Substitutions in an antibody Fv modelled against TsaE

The starting design is an antibody Fv, made of heavy-chain (HC) and light-chain (LC) variable domains. Its target is the tRNA threonylcarbamoyladenosine biosynthesis protein TsaE, from the Bacteroidota/Chlorobiota group. Every structure and binding outcome described here is computed, and none is measured.

Target sequence: MKLGKFTTKNQKETYDLGFRFADELKPGNVVALFGDLGAGKTEFIKGICAYFKVDELVNSPTFTIMNQYIGELDENEIPILHIDLYRIKKSSELKEIGFDEIIFSNDSIKLVEWADKAFGVLPPDTYSINISFKKNNENERIITID

Starting design: VH: QVQLVQSGAEVKKPGASVKVSCKASGYTFTDHGMHWVRQAPGQGLEYMGWINPNSGETNYAQKFQGRVTMTRDTSISTVYMEVRRLRSDDTAVYYCATDKHLLAVWGQGTLVTVSS VL: DIVMTQSPSSLSASVGDRVTITCRASQNISSFLHWYQHEPGKAPKLLIYAASRLLGGVTSRFSGSGSGTDFTLTISTLQPEDFATYYCLQVLDPPLTFGGGTKVDIK

Folding the sequences together gives this model.
């Protein structure tokens, strides 16, 4: 799909955009999600996970920092690592969770919420997803994929 | 294309201040930290600090605490770096760098010359 | 602050030589280290990220190795354009810190 700026009218459209975007993803790729609490980052991630036929309940791993899902691509299982950095207070905590081993692995797709906590360490080919509220419309979102 | 364009060279007297701008384009400005690095003549690269353009949060290297202020204007995708109470040893080329693409993209540099 | 000790501070080499530059971190930084090439009058150029990963578009003569505290940049066959100053940068914990640099001069 063509990357760039999108407007979604509701949660379903945000989910559907995540589903369509997932076609760009391969094992090894990283998706960094930015946006305020309640903007729709998890809904976008649910769309991605649906594309890969994830059966598990997809929720943000705010307490656990990381959830692993099993996805499917071309009849092969692929790990999908859903990472939420909201609770990270110091960047040195990234060392403690082995973030460098996780983020640079070639066998998984990594979905990183609150990615601004990992400044300077995400791979250069990371997809960046910014989700913001549209002015004067509580249901609409502006989603920038680059 | 991710691009950083800095303001032009400045000549200042000791005790003055200087404010260097860095305008970003080609990416979502608020999603990625902006870092500042300088190099004095004959010296190595020296890290100064960074700003989170979304929150305005800053972190400064200890040497610059109390003399450096970083700010941003999100409406024009621009970061500012101000050094106060300039000394002759602040003469340097000042660079901004975005952490979009792992600090691979740098501004062109701004020469600040501090002389009496 | 994490201190990066880079050695040697300078070296002389001929075109075709294998060049090895080292950085040591004052504490474990895992693989959160980048290598830069710097020429006066230009912005620094990223060569290697995450200790060992070659940035796209950078010649494969450059390679990086190491993890934890000890890191090495290697230039396998030195070319005329490789005479520059090289820096490591730790990116684990702010404030980020550069090594002191290694100037590679023609012999």
């Amino acid at each position: 799909m063509k990357l760039g700026k999108f407007t979604t009218k509701n949660q379903k459209e945000t989910y559907d955009l995540g589903f369509r975007f997932a076609d760009e993803l391969k094992p090894g790729n990283v998706v960094a999600l930015f946006g305020d609490l309640g903007a729709g980052k998890t809904e976008f991630i649910k769309g991605i996970c649906a594309y890969f036929k994830v059966d598990e309940l997809v929720n943000s791993p705010t307490f656990t920092i990381m959830n692993q899902y099993i996805g499917e691509l071309d009849e092969n299982e692929i790990p999908i690592l859903h990472i939420d950095l909201y609770r990270i207070k110091k960047s040195s905590e990234l060392k403690e969770i082995g973030f460098d081993e996780i983020i640079f692995s070639n066998d998984s797709i990594k979905l990183v919420e609150w990615a601004d906590k990992a400044f300077g360490v995400l791979p250069p080919d990371t997809y960046s997803i910014n989700i913001s509220f549209k002015k004067n419309n509580e249901n609409e979102r502006i989603i920038t994929i680059d | 294309q991710v691009q950083l364009v800095q303001s032009g060279a400045e000549v200042k007297k000791p005790g003055a201040s200087v404010k260097v701008s860095c305008k970003a384009s080609g990416y979502t400005f608020t999603d990625h930290g902006m870092h500042w690095v300088r190099q004095a003549p004959g010296q190595g690269l020296e890290y100064m600090g960074w700003i989170n353009p979304n929150s305005g949060e800053t972190n400064y290297a200890q040497k610059f605490q109390g003399r450096v202020t970083m700010t941003r204007d999100t409406s024009i995708s621009t970061v500012y770096m101000e050094v106060r109470r300039l000394r002759s040893d602040d003469t340097a080329v000042y660079y901004c760098a975005t952490d979009k693409h792992l600090l691979a993209v740098w501004g062109q540099g701004t020469l600040v010359t501090v002389s009496s | 602050d994490i201190v990066m000790t880079q050695s040697p501070s300078s070296l002389s080499a001929s075109v075709g030589d294998r060049v090895t530059i080292t950085c040591r971190a004052s504490q474990n930084i895992s693989s959160f280290l980048h290598w830069y090439q710097h020429e006066p009058g230009k912005a620094p150029k990223l060569l290697i990220y995450a200790a060992s990963r070659l940035l796209g578009g950078v010649t494969s003569r450059f390679s990086g190795s190491g993890s934890g505290t000890d890191f090495t940049l290697t230039i396998s066959t030195l070319q005329p354009e490789d005479f520059a100053t090289y820096y490591c940068l730790q990116v684990l914990d702010p404030p980020l810190t550069f090594g002191g640099g290694t100037k590679v001069d023609i012999k």

Numbering runs sequentially along each chain and follows no antibody scheme. Antibody residues are marked HC or LC, and unmarked residues belong to the target.

The Fv spans three regions. At the target's strands, HC T28, HC D31 and HC H32 cover F34 and N130, while HC K100 reaches S128 and D146. Along a target loop, HC L102 lies against G120 through L122 and P124. On the helical surface, LC S31 and LC F32 meet D100, LC Y49, LC A50 and LC R53 surround F104, and LC L92 sits by S91 and K95.

Each mutant is compared with the parent, meaning the best design so far.

1. Q: What does F to Y at position 32 of LC, in CDR-L1, do?

A: Predicted affinity falls, and the parent stays. LC F32 packs against D100 and V121. Tyrosine keeps that packing, reaches K95 and hydrogen-bonds to the D100 backbone, so the contacts alone do not explain the loss. Burying a hydroxyl may cost more than its new bond repays.

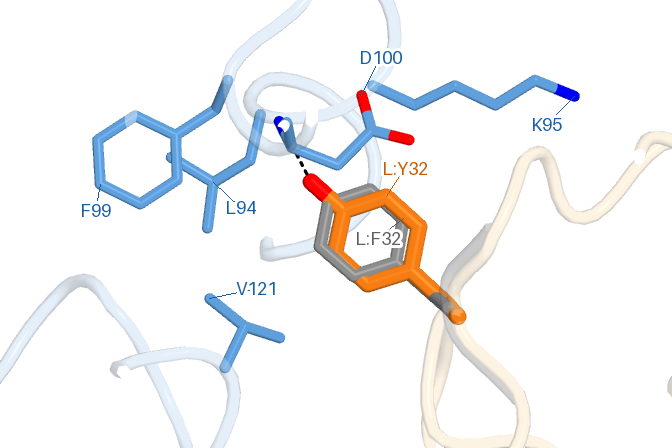
F to Y at LC position 32 near target K95, D100 and V121, with the old side chain gray, the new one orange and target residues blue. These views use one predicted model apiece and draw its polar contacts as dashes; some don't hold up in repeat predictions, and the text doesn't count them.

2. Q: How does P to L at position 94 of LC, in CDR-L3, fare?

A: The substitution is predicted to be harmless but no improvement, and is not kept. Proline only grazes S91, whereas leucine packs against F119. Meanwhile HC H101 loses its hydrogen bond to the P124 backbone, and HC L102 leaves G120. The gain and the losses plausibly cancel.

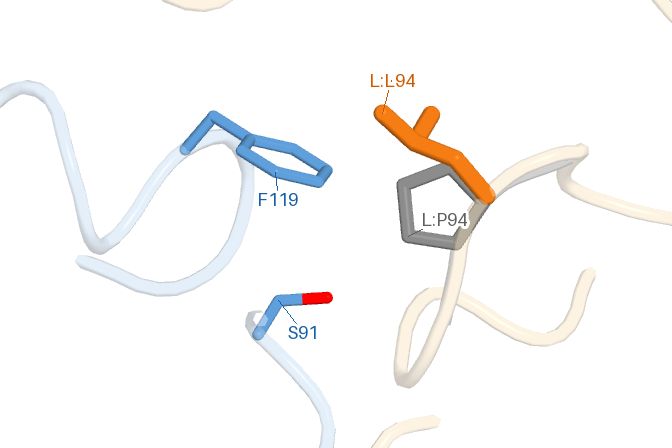
P to L at LC position 94, with target S91 and F119.

3. Q: And P to F at position 94 of LC?

A: This mutant is predicted to bind worse and is dropped. Like proline, phenylalanine hardly meets S91, and it misses the F119 packing that leucine finds. HC H101 gains packing on P124. The cause is unclear, though a bulky ring with no partner may offer nothing in return for proline's rigidity.

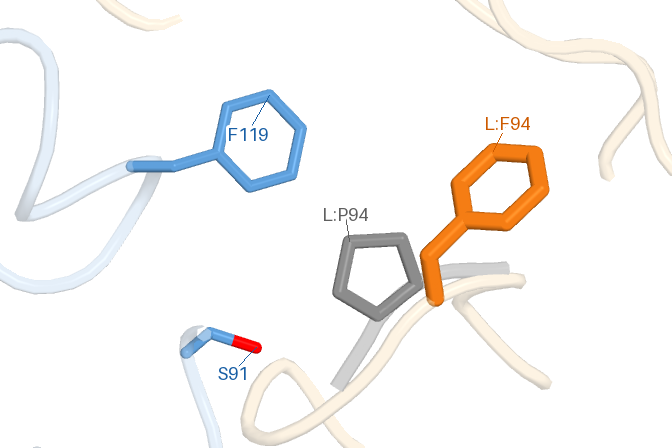
P to F at LC position 94, with target S91 and F119.

4. Q: What follows from Y to R at position 49 of LC, in the framework?

A: Predicted affinity falls sharply, so tyrosine stays. Its ring packs against F104 and P124, both nonpolar. The mutant cannot be placed on the target reliably, leaving no new contacts to read. A flexible, charged side chain is probably a poor replacement for an aromatic face here.

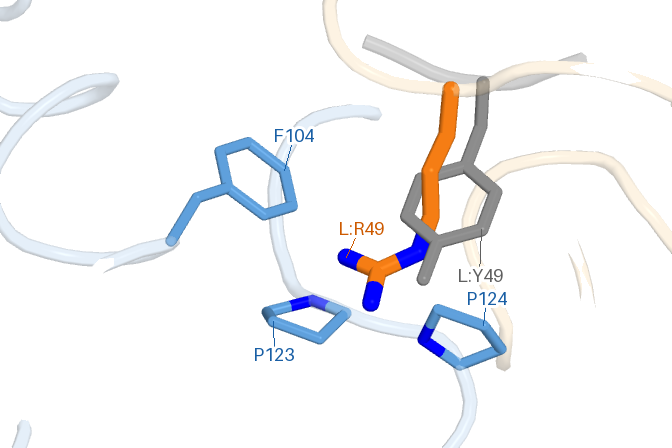
Y to R at LC position 49, with target F104, P123 and P124.

5. Q: What is the effect of A to G at position 50 of LC, in CDR-L2?

A: It is predicted to be helpful, and the mutant becomes the parent. Alanine packs against F104, which glycine merely brushes. LC H34 now hydrogen-bonds to the G120 backbone and LC Y49 gains P123, although the salt bridge from HC K100 to D146 is lost. Removing the methyl group may let neighbouring residues settle closer to the target loop.

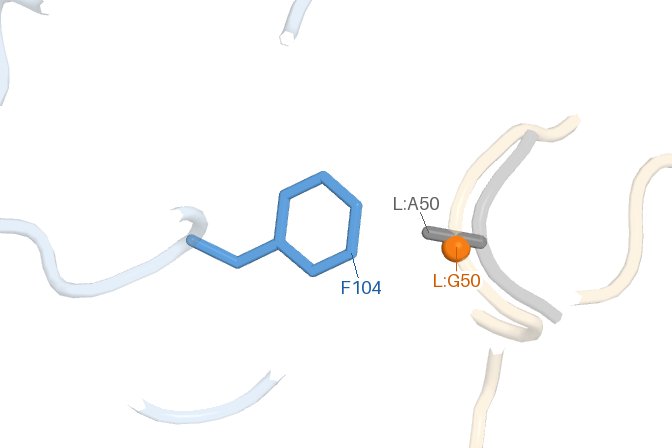
A to G at LC position 50, with target F104.

6. Q: How does F to L at position 32 of LC compare?

A: The mutant is predicted to bind worse and is set aside. In this parent, LC F32 packs against L94, D100 and V121; leucine gives up L94. The bond from LC H34 to G120 also goes. HC K100 regains its salt bridge, LC S30 bonds to D100 and LC D93 to the S92 backbone, but these apparently cannot make up for the ring's broader surface.

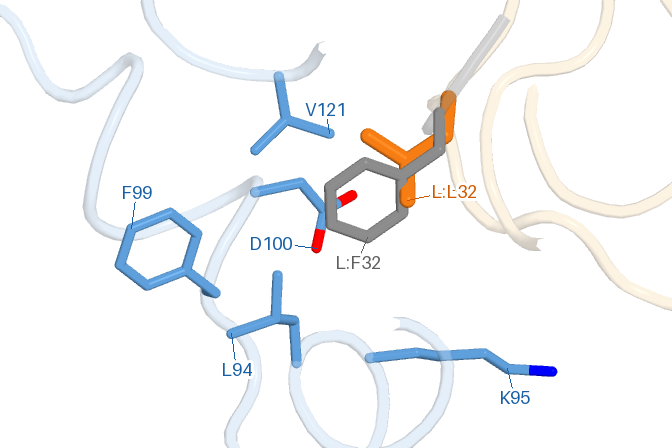
F to L at LC position 32, with target L94, K95, F99, D100 and V121.

7. Q: What happens with L to R at position 92 of LC, in CDR-L3?

A: This is predicted to be very harmful, and the parent is unchanged. Leucine packs against S92 and K95 while its backbone hydrogen-bonds to S91. With arginine, no dependable bound arrangement emerges. One possible reason is that it trades nonpolar packing for a positive charge beside the positive K95.

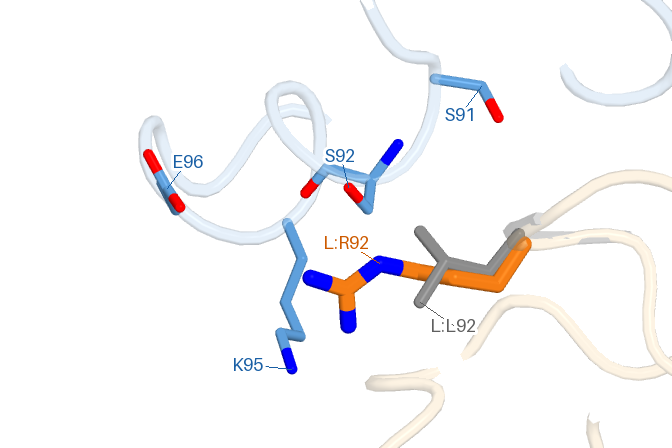
L to R at LC position 92, laid onto the earlier design's pose, with target S91, S92, K95 and E96.

8. Q: What about D to R at position 99 of HC, in CDR-H3?

A: Predicted affinity falls steeply, and aspartate is retained. It packs against F119 and hydrogen-bonds to the G120 backbone. The mutant's placement is too uncertain to interpret. Arginine reverses the charge and adds length, and either could upset a close fit against the loop.

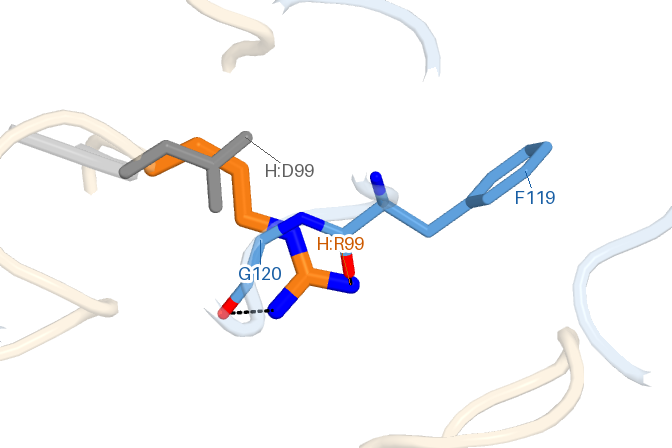
D to R at HC position 99, with target F119 and G120.

9. Q: How does F to I at position 32 of LC turn out?

A: The mutant is predicted to bind much worse and is discarded. Isoleucine keeps D100 and picks up F104, but loses L94 and V121. HC T28 loses its hydrogen bonds to D146, and HC D99 shifts its packing from F119 to G120. The HC K100 salt bridge returns and LC P94 packs on S91, without rescuing the result. Taken with tyrosine and leucine, this suggests that the site prefers a flat, wholly nonpolar ring.

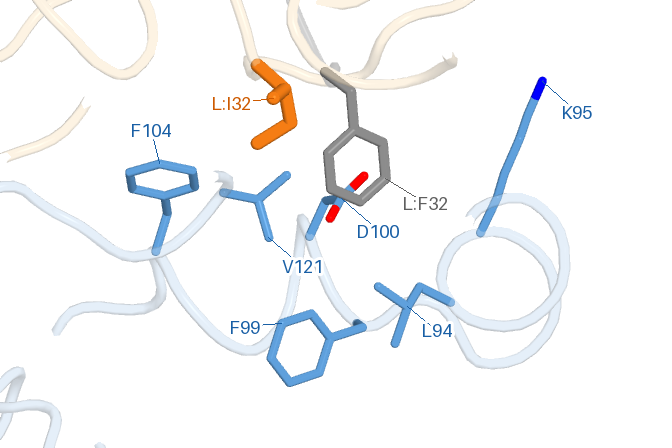
F to I at LC position 32, with target L94, K95, F99, D100, F104 and V121.

10. Q: What does L to R at position 103 of HC, in CDR-H3, bring?

A: Predicted affinity rises, making this mutant the parent. Leucine has no lasting contact with the target, whereas arginine hydrogen-bonds to the G120 backbone. HC D99 trades its own bond there for packing on G120, both it and HC W50 leave F119, and HC K100 recovers the D146 salt bridge. Arginine's long reach and hydrogen-bond donors likely suit a backbone carbonyl, and it replaces a side chain that did little at the interface.

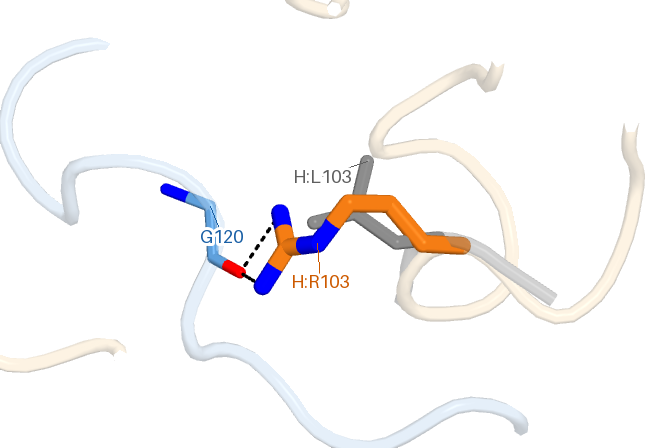
L to R at HC position 103, with target G120.

11. Q: What results from L to G at position 102 of HC, in CDR-H3?

A: The mutant is predicted to bind better and takes over as parent. Leucine packs along V121 through P124, while glycine only skims L122 and P124. LC F32 gains packing on F104. Lost contact does not itself explain an improvement; perhaps leucine crowds the interface, or glycine lets CDR-H3 take a more comfortable shape.

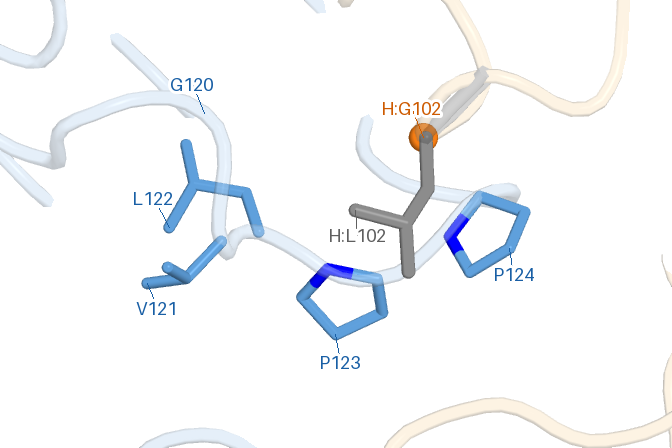
L to G at HC position 102, with the target loop from G120 to P124.

12. Q: What comes of L to A at position 55 of LC, in CDR-L2?

A: Predicted affinity is about level, so the parent stays. Leucine packs against P124, while alanine makes no consistent target contact, and LC F32 loses F104. These contacts seem to contribute little on balance.

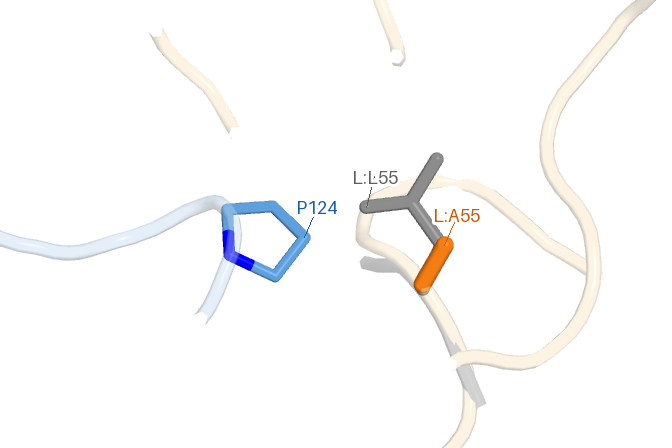
L to A at LC position 55, with target P124.

13. Q: Where does S to F at position 31 of LC, in CDR-L1, lead?

A: It is predicted to be harmful and is not carried forward. Serine packs against D100 and hydrogen-bonds to it through both backbone and side chain. Phenylalanine keeps the packing and backbone bond and reaches E101, but has no hydroxyl. LC F32 loses F99 and F104 while gaining K95, and LC S30 bonds to D100. A large nonpolar ring probably suits this acidic spot less well than a small polar group.

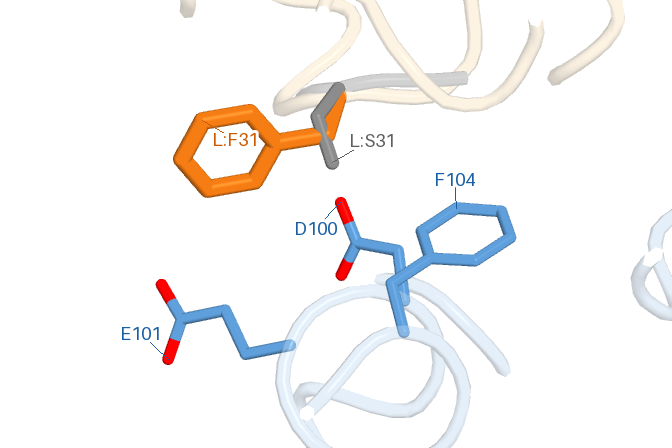
S to F at LC position 31, with target D100, E101 and F104.

14. Q: How does S to Y at position 30 of LC, in CDR-L1, perform?

A: Predicted affinity falls, and serine stays. It lightly touches K95 and D100, and tyrosine packs against both. LC D93 gains a salt bridge to K95, but the LC N28 backbone bond to K95 and the LC S31 side-chain bond to D100 disappear. The added bulk seems to disturb its neighbours' hydrogen bonds.

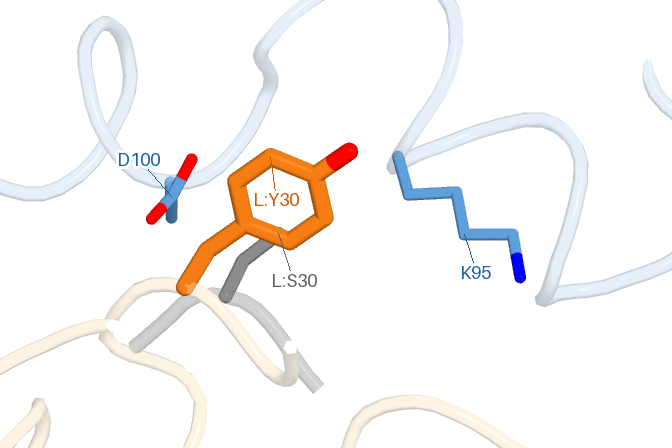
S to Y at LC position 30, with target K95 and D100.

The best design overall carries A to G at position 50 of LC, L to R at position 103 of HC and L to G at position 102 of HC. It is predicted to bind far better than the start, with a confidently modelled interface.

Final design: VH: QVQLVQSGAEVKKPGASVKVSCKASGYTFTDHGMHWVRQAPGQGLEYMGWINPNSGETNYAQKFQGRVTMTRDTSISTVYMEVRRLRSDDTAVYYCATDKHGRAVWGQGTLVTVSS VL: DIVMTQSPSSLSASVGDRVTITCRASQNISSFLHWYQHEPGKAPKLLIYGASRLLGGVTSRFSGSGSGTDFTLTISTLQPEDFATYYCLQVLDPPLTFGGGTKVDIK

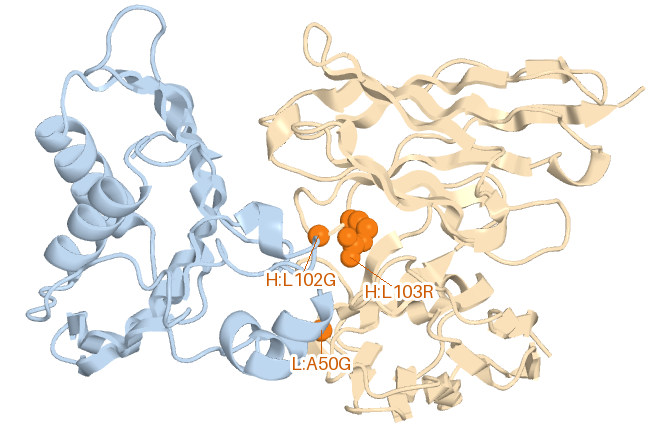
The whole final complex, with the target pale blue, the binder pale orange and side chains that differ from the start as orange spheres.

For this target, the predictions favor aromatic packing framed by well-placed polar groups. That means phenylalanine at LC position 32 against F99, D100, F104 and V121, and tyrosine at LC position 49 against F104, P123 and P124. They favor small serines at LC positions 30 and 31 near D100, and leucine at LC position 92 beside K95. Along the target loop they favor aspartate at HC position 99 and arginine at HC position 103, with glycine at HC position 102 and LC position 50 apparently leaving room. HC T28, HC D31, HC H32 and HC K100 hold the strands in the model, though none is varied here.

LC position 55 tolerates alanine, and LC position 94 tolerates leucine. The predictions argue against arginine at LC positions 49 and 92 or HC position 99, against the tested aromatic rings at LC positions 30, 31 and 94, and against tyrosine, leucine or isoleucine at LC position 32. Extra contact alone is a poor guide to predicted affinity on this surface.